# Side-chain changes in a minibinder against AtsE

A lone tryptophan, set in a helix near a loop bearing two prolines, marked the site studied on AtsE from Novosphingobium aromaticivorans. Many of the site's other residues were polar or charged.

Target sequence: MLIPHGTVIAIIDGKNWQLWRNAGNEAAPELAELPTPQLEEHNHGSGGRHYSSAGNPAGHQLDEDAHAAAVASWLNGEVQAHRIEQLVVIAAPRTLGELRHHYNKGTERATIRELSKDLIGRQPDEIIAALRAK

The starting design was a minibinder of 77 residues that faced the target with two helices.

Starting sequence: MSPAEREARLRELRRLFERHEGKGKQKEYLAEYNRKAAELRAANGGRELTAEQQNALFEDYRRKIDEAVDRFVAENQ

The predicted pose of the binder on its target:
């Protein structure tokens, strides 16, 4: 895959996320890691109390789904504000599926590729190589 | 002007910003963000930033970028 100039690459796992931007051209990508905010978690059934899922596998999935929803909601806002025009999303299949449930139409249109991999913490050359692989 | 026309104009002006102010301003403010984050981590004894610290740095970075875009738009109309 060619990576257009200005493309934002979001890498999401169950609890963390990273953003990169291609500041180079398609032939010579140059990824710069972008700042992210700490996303807010919500537990709608607790009257504002935090929900802890430590040691409970079903609760861990709910926490991971909430994280994916928060990331998608944030991306929706960035696309609506025209801060993101072209988006690549890299996450494991379950996280990709959960993200898709929360995208608005703008984010769906802005997403030029999804890659089913866990690449949190990888270096720019590793990310570029993964996107260039078939 | 319709909402769709305003959105198209904003997208065009942001593309122009990236090409003209492009790597310069964005690199400058990103480098500043990274320096401040490193300073805060050192002050924390090498620990990760708190959510409050992270969000404050993010908001400062975002404000500077948005202001640079707005200034570029005003200068290039």
């Amino acid at each position: 895959m060619l990576i257009p100039h200005g493309t934002v690459i979001a890498i999401i796992d169950g609890k963390n996320w990273q953003l990169w931007r291609n500041a180079g051209n398609e032939a010579a990508p140059e990824l710069a890691e972008l700042p992210t905010p700490q996303l807010e978690e919500h537990n709608h059934g607790s009257g504002g109390r935090h929900y802890s899922s430590a040691g409970n596998p079903a609760g861990h999935q709910l926490d991971e789904d909430a994280h994916a929803a928060a990331v998608a909601s944030w991306l929706n806002g960035e696309v609506q504000a025209h801060r993101i025009e072209q988006l690549v999303v890299i996450a494991a299949p379950r996280t990709l599926g959960e993200l898709r449930h929360h995208y608005n139409k703008g984010t769906e249109r802005a997403t030029i590729r999804e890659l089913s991999k866990d690449l949190i913490g990888r270096q720019p050359d590793e990310i570029i190589a993964a996107l260039r692989a078939k | 002007m319709s909402p769709a026309e305003r959105e198209a104009r904003l997208r065009e002006l942001r593309r122009l910003f990236e090409r003209h102010e492009g790597k310069g301003k964005q690199k400058e403010y990103l480098a500043e963000y990274n320096r401040k984050a490193a300073e805060l981590r050192a002050a924390n004894g090498g620990r990760e930033l708190t959510a409050e610290q992270q969000n404050a740095l993010f908001e400062d970075y975002r404000r500077k970028i948005d202001e640079a875009v707005d200034r570029f738009v005003a200068e290039n109309q």

All structures and binding effects described here were inferred by computation, and none was observed experimentally. In each trial, a script made one change to the working design, meaning the best design so far, and the variant was compared with it.

## The proline loop and the surface around target H82 and R83

Trial 1 changed F to Y at position 58, in the binder's second helix, where F58 lay against target P35, T36, P37 and W74. The predicted effect on binding was a decrease. Y58 kept the loop contacts but lost W74, and binder R62 and D66 lost their packing and salt bridge, respectively, with target R83. The added hydroxyl probably fitted poorly against this largely nonpolar patch, and F58 stayed.

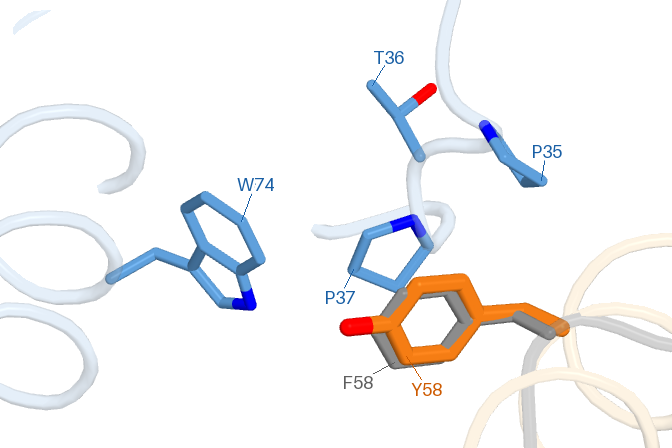
F to Y at position 58, with the old side chain in gray, the new one in orange, and target P35, T36, P37 and W74 in blue. Dashes in these pictures mark polar contacts in a single prediction; the discussion ignores those that don't recur across predictions.

Trial 2 changed R to E at position 14, in the first helix, where R14 rested on target H82. Modelled in complex with the target, the variant seemed a much weaker binder and was set aside. It could not be placed reliably, so no contacts explained the loss. A shorter, negative side chain may have given up the histidine contact and been repelled by target E85.

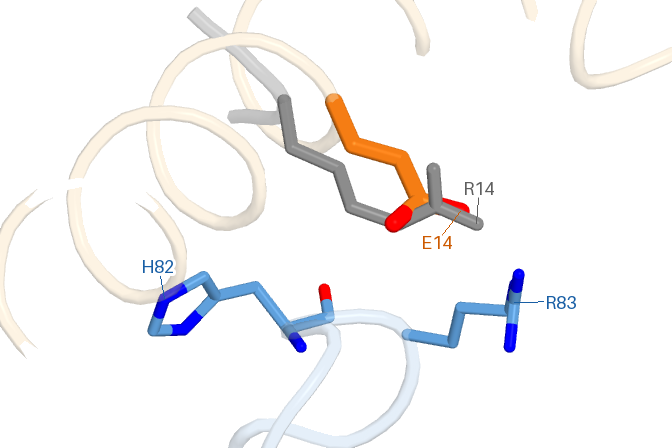
R to E at position 14, overlaid on the working design's pose, with target H82 and R83.

Trial 3 changed R to W at position 62, in the second helix. R62 formed a salt bridge with target E78 and lay against target R83 despite their like charges. Against the target, the variant showed a large loss in predicted affinity and was dropped. No dependable binding geometry emerged. Tryptophan cannot supply the charge for that bridge, and its rigid rings may also have been hard to accommodate.

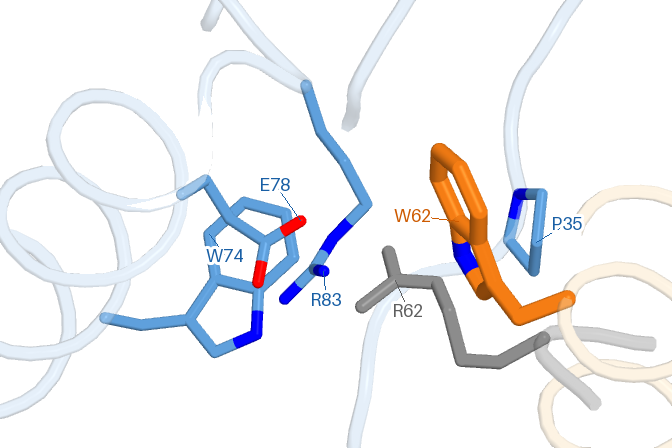
R to W at position 62, with target P35, W74, E78 and R83.

## Target A23, R83 and the loop from P35 to Q38

Trial 4 changed K to R at position 23, in the first helix, where K23 only grazed target A23. The computed change in binding was essentially none. R23 made a hydrogen bond to the backbone of target A23, but this apparently added little. Either long, positive side chain seemed to serve, and the working design kept K23.

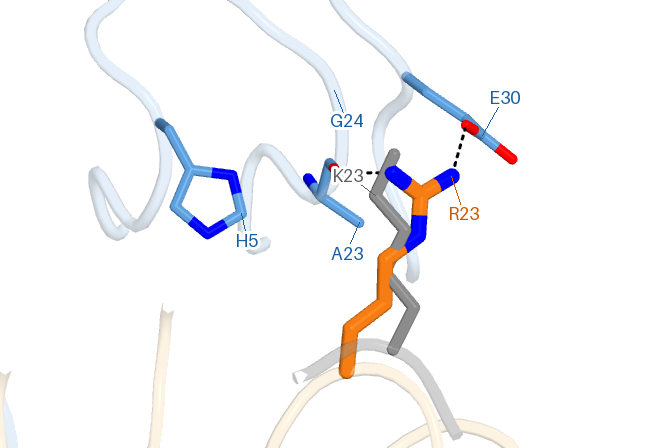
K to R at position 23, with target H5, A23, G24 and E30.

Trial 5 changed F to N at position 58, replacing the ring that spanned target P35, T36, P37 and W74. In the model, this variant appeared to bind far more weakly, and it was discarded. Its position on the target was uncertain. A small polar amide probably could not replace the broad surface that phenylalanine offered to the proline and tryptophan rings.

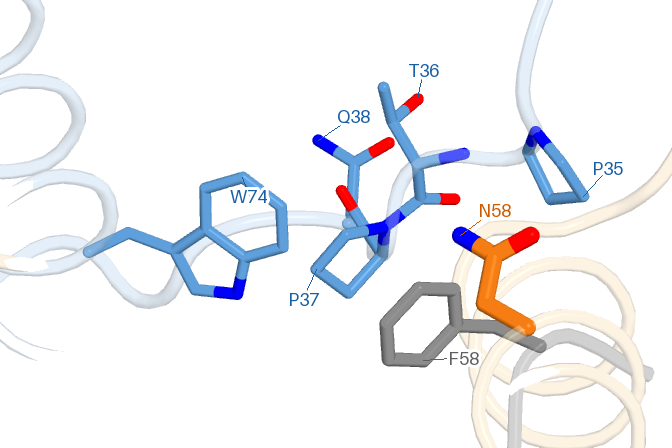
F to N at position 58, overlaid on the working design's pose, with target P35 through Q38 and W74.

Trial 6 changed D to R at position 66, in the second helix, where D66 formed a salt bridge with target R83. The variant suffered a large loss in computed affinity, so D66 remained. The prediction settled on no trustworthy arrangement. Reversing the charge likely turned attraction into repulsion, in a spot where binder R62 already stood close to target R83.

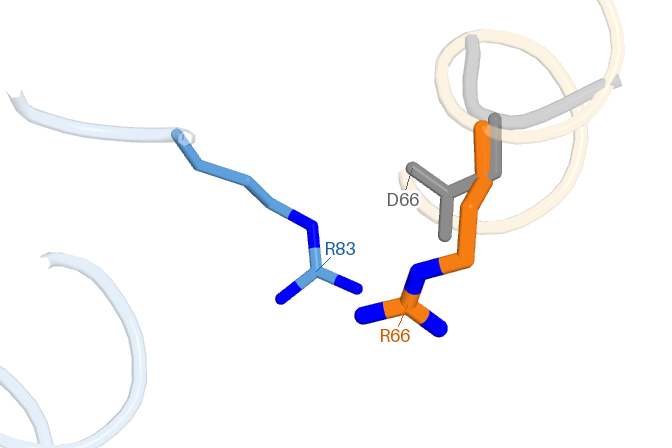
D to R at position 66, overlaid on the working design's pose, with target R83.

Trial 7 changed N to M at position 55, also in the second helix. N55 leaned on target Q38 and hydrogen-bonded to its backbone. Predicted binding decreased, and the change was not kept. M55 touched target P37 and Q38 but lacked the hydrogen bond, and binder F58 lost contact with target W74. Nonpolar packing seemed a poor substitute for a bond that may have held the helix in register.

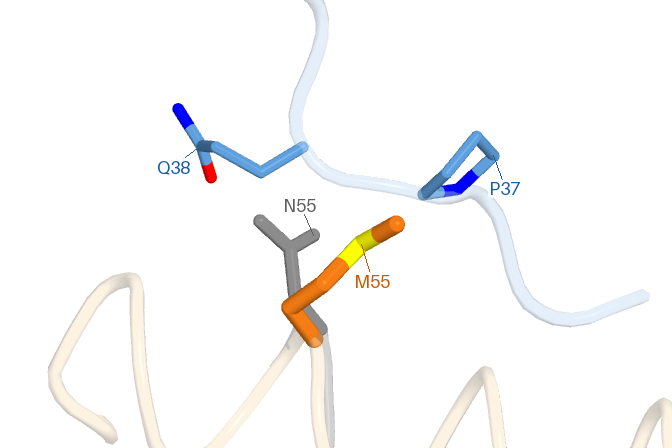
N to M at position 55, with target P37 and Q38.

Trial 8 changed Q to N at position 54, one residue earlier. Q54 hydrogen-bonded to the backbone of target T36 and rested against target Q38. Modelled with the target, the variant seemed about equal as a binder. N54 preserved the backbone bond while giving up the Q38 contact, suggesting that the bond mattered more than side-chain length. The working design retained Q54.

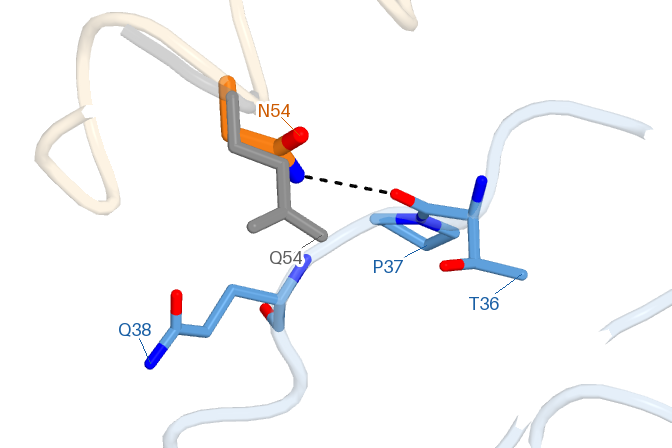
Q to N at position 54, with target T36, P37 and Q38.

Trial 9 changed F to E at position 58, the residue seated on target P35, T36, P37 and W74. Assessed against the target, the variant had far lower predicted affinity and was left behind. There was no reliable complex to inspect. Glutamate presumably lost the aromatic packing and brought a charge that would be costly to bury there.

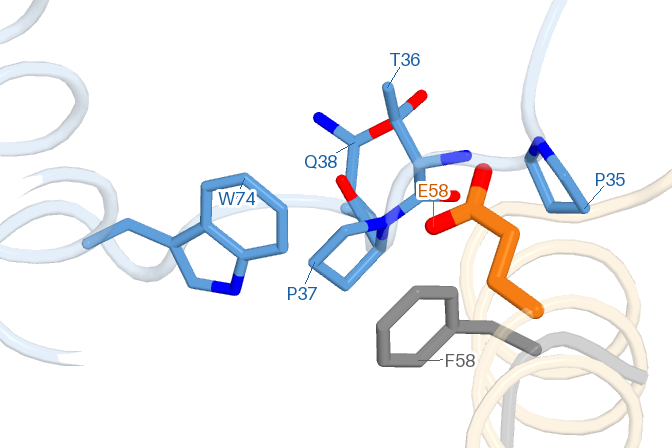
F to E at position 58, overlaid on the working design's pose, with target P35 through Q38 and W74.

Trial 10 changed N to S at position 55, shortening the side chain that touched target Q38 and bonded to its backbone. The computed effect was a decrease in binding, and N55 stayed. S55 merely brushed Q38, and binder F58 again parted from target W74. Serine was probably too short to make the bond, and the repeated loss at W74 suggested that N55 helped seat F58.

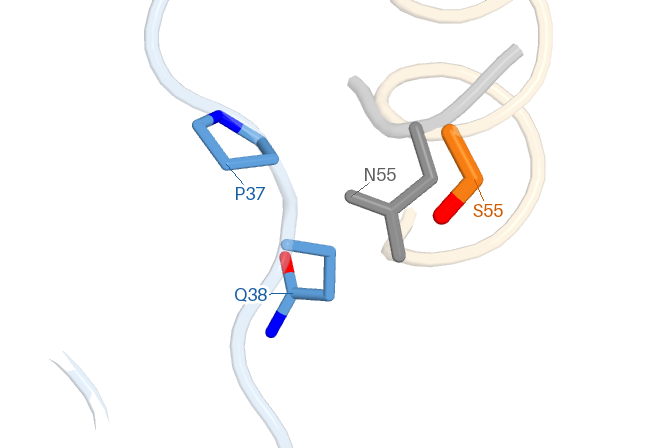
N to S at position 55, with target P37 and Q38.

## The strand at target R21 and the helix bearing W74 and E78

Trial 11 changed E to W at position 18, in the first helix, where E18 formed a salt bridge with target R21. Modelled in the complex, the variant was seemingly a much stronger binder, and it became the working design. W18 lay against R21, and its backbone hydrogen-bonded to target H5. An indole ring can pair well with arginine's flat, positive group, which may have been worth more than an exposed salt bridge.

Other shifts could have contributed. Binder R14 gained a salt bridge with target E85, and binder Q26 came to rest on target L34. Meanwhile, binder R11 left target H82, and binder R15 lost its bridge to E85.

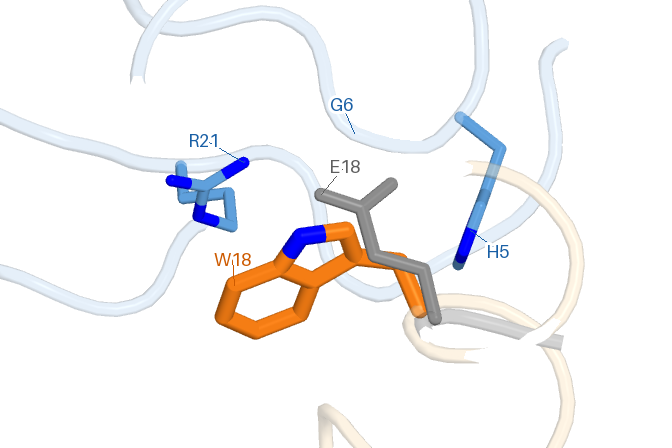
E to W at position 18, with target H5, G6 and R21.

Trial 12 changed R to L at position 62, in the design now carrying W18. R62 still paired with target E78 and lay alongside target R83. The variant showed a steep loss in predicted affinity and was not adopted. Its placement could not be resolved. Leucine, though much smaller, fared as tryptophan had, which pointed to the missing positive charge more than to excess bulk.

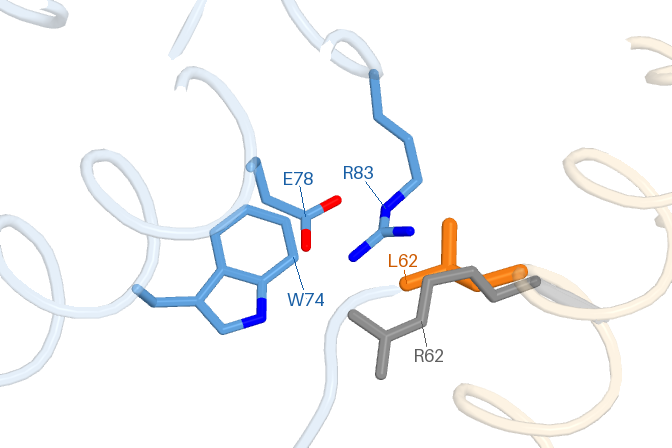
R to L at position 62, overlaid on the working design's pose, with target W74, E78 and R83.

Trial 13 changed F to Y at position 58, this time with W18 present. F58 still covered target P35, T36, P37 and W74. The predicted change in binding was a large decrease, so F58 was retained. Y58 again held the loop without W74. Binder E7 gained a hydrogen bond to target H82 and binder R11 met target E85, while binder Q26 lost its hydrogen bond to target R21. The missing W74 contact, common to both tyrosine trials, was the likeliest cause.

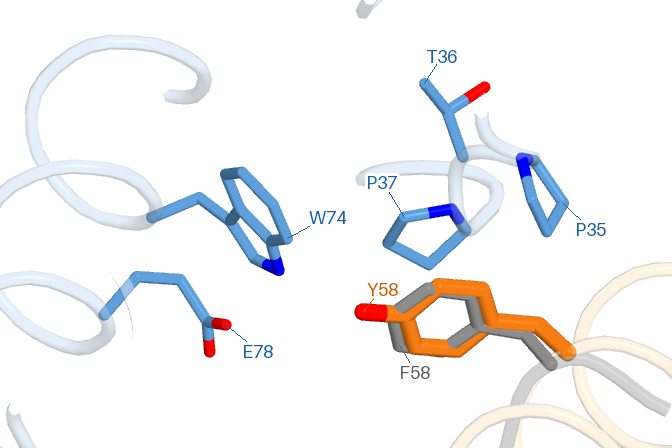
F to Y at position 58, with target P35, T36, P37, W74 and E78.

## The loops at target Q38, E30 and E85

Trial 14 changed N to Y at position 55, where N55 still touched target Q38 and bonded to its backbone. As modelled, the variant looked a far weaker binder and was dropped. It found no well-defined position on the target. The large ring probably could not reproduce the compact amide's hydrogen bond, which methionine and serine had also lacked.

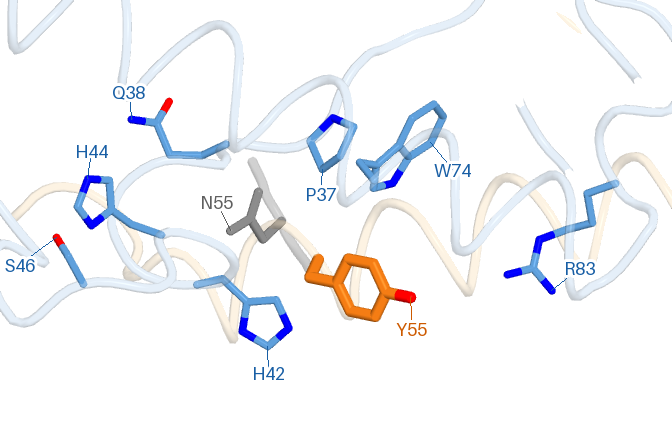
N to Y at position 55, with target residues including P37, Q38, H42 and W74.

Trial 15 changed Q to E at position 54, where Q54 bonded to the backbone of target T36 and touched target Q38. Computed affinity for the target fell sharply, and Q54 stayed. E54 lay against Q38 and hydrogen-bonded to it, but the T36 bond disappeared, as did the backbone bond from binder W18 to target H5. Glutamine and asparagine can donate a side-chain hydrogen bond and charged glutamate cannot, which plausibly explained why only the amides served here.

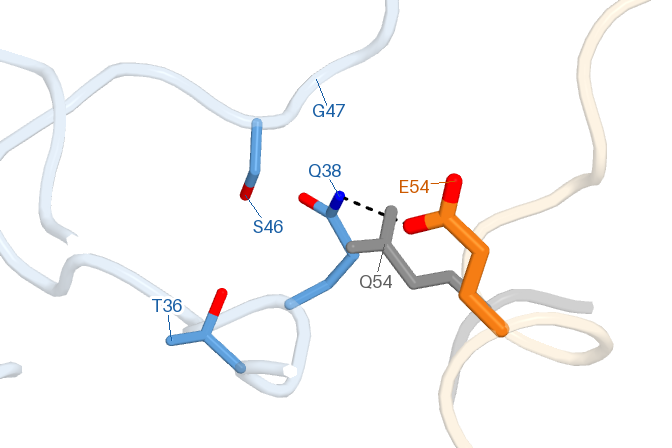
Q to E at position 54, with target T36, Q38, S46 and G47.

Trial 16 changed K to L at position 23. In this working design, K23 rested on target A23 and formed a salt bridge with target E30. The expected effect on binding was a large decrease, and the change was discarded. L23 kept the A23 contact but could not make the bridge. Together with the earlier tolerance of arginine, this suggested a need for positive charge.

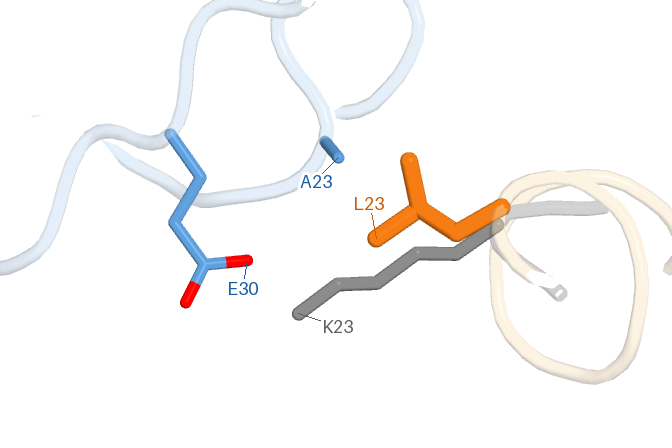
K to L at position 23, with target A23 and E30.

Trial 17 changed R to L at position 15, in the first helix, where R15 no longer made any consistent contact with the target. Modelled in complex, the variant appeared a stronger binder and became the working design. L15 settled against target E85, binder R11 gained a salt bridge with that glutamate, and binder W18 added contact with target G6. Leucine may have fitted the nonpolar stem of E85 while easing the crowding of positive charges around binder R11 and R14.

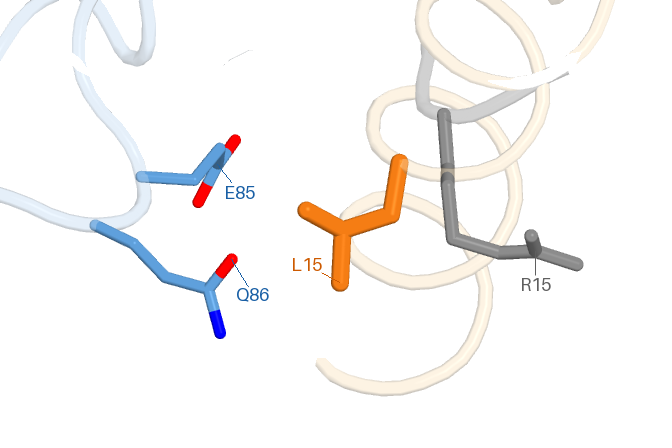
R to L at position 15, with target E85 and Q86.

## The whole interface

The best design carried two changes, E to W at position 18 and R to L at position 15. It was predicted to bind far better than the starting design, and its interface was modelled with confidence.

Final sequence: MSPAEREARLRELRLLFWRHEGKGKQKEYLAEYNRKAAELRAANGGRELTAEQQNALFEDYRRKIDEAVDRFVAENQ

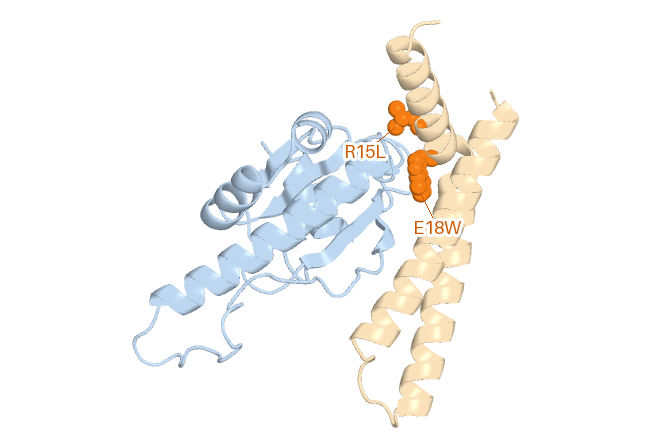
The final complex, with the target in pale blue, the binder in pale orange, and the changed side chains L15 and W18 as orange spheres.

On the binder's second helix, the predictions favored phenylalanine at position 58, spanning the target's proline loop and W74. Beside it they favored amides that bonded to the target backbone: glutamine or asparagine at 54 for T36, and asparagine at 55 for Q38. Arginine at 62 and aspartate at 66 complemented target E78 and R83. Binder Y61, along with L30 and Y33 from the first helix, also covered target P35, though these positions were never varied.

On the first helix, the predictions favored tryptophan at 18 against target G6 and R21, and leucine at 15 against target E85. They also favored arginine at 14 for target H82 and E85, and a long, positive side chain at 23 near target A23 and E30.

The changes to avoid, by these predictions, were added polarity at 58, loss of the amide at 54 or 55, reversed charge at 14 or 66, and nonpolar replacements at 23 or 62. Salt bridges had to be judged individually: the one from position 18 was profitably traded for aromatic packing, whereas the predictions favored keeping those from 23, 62 and 66.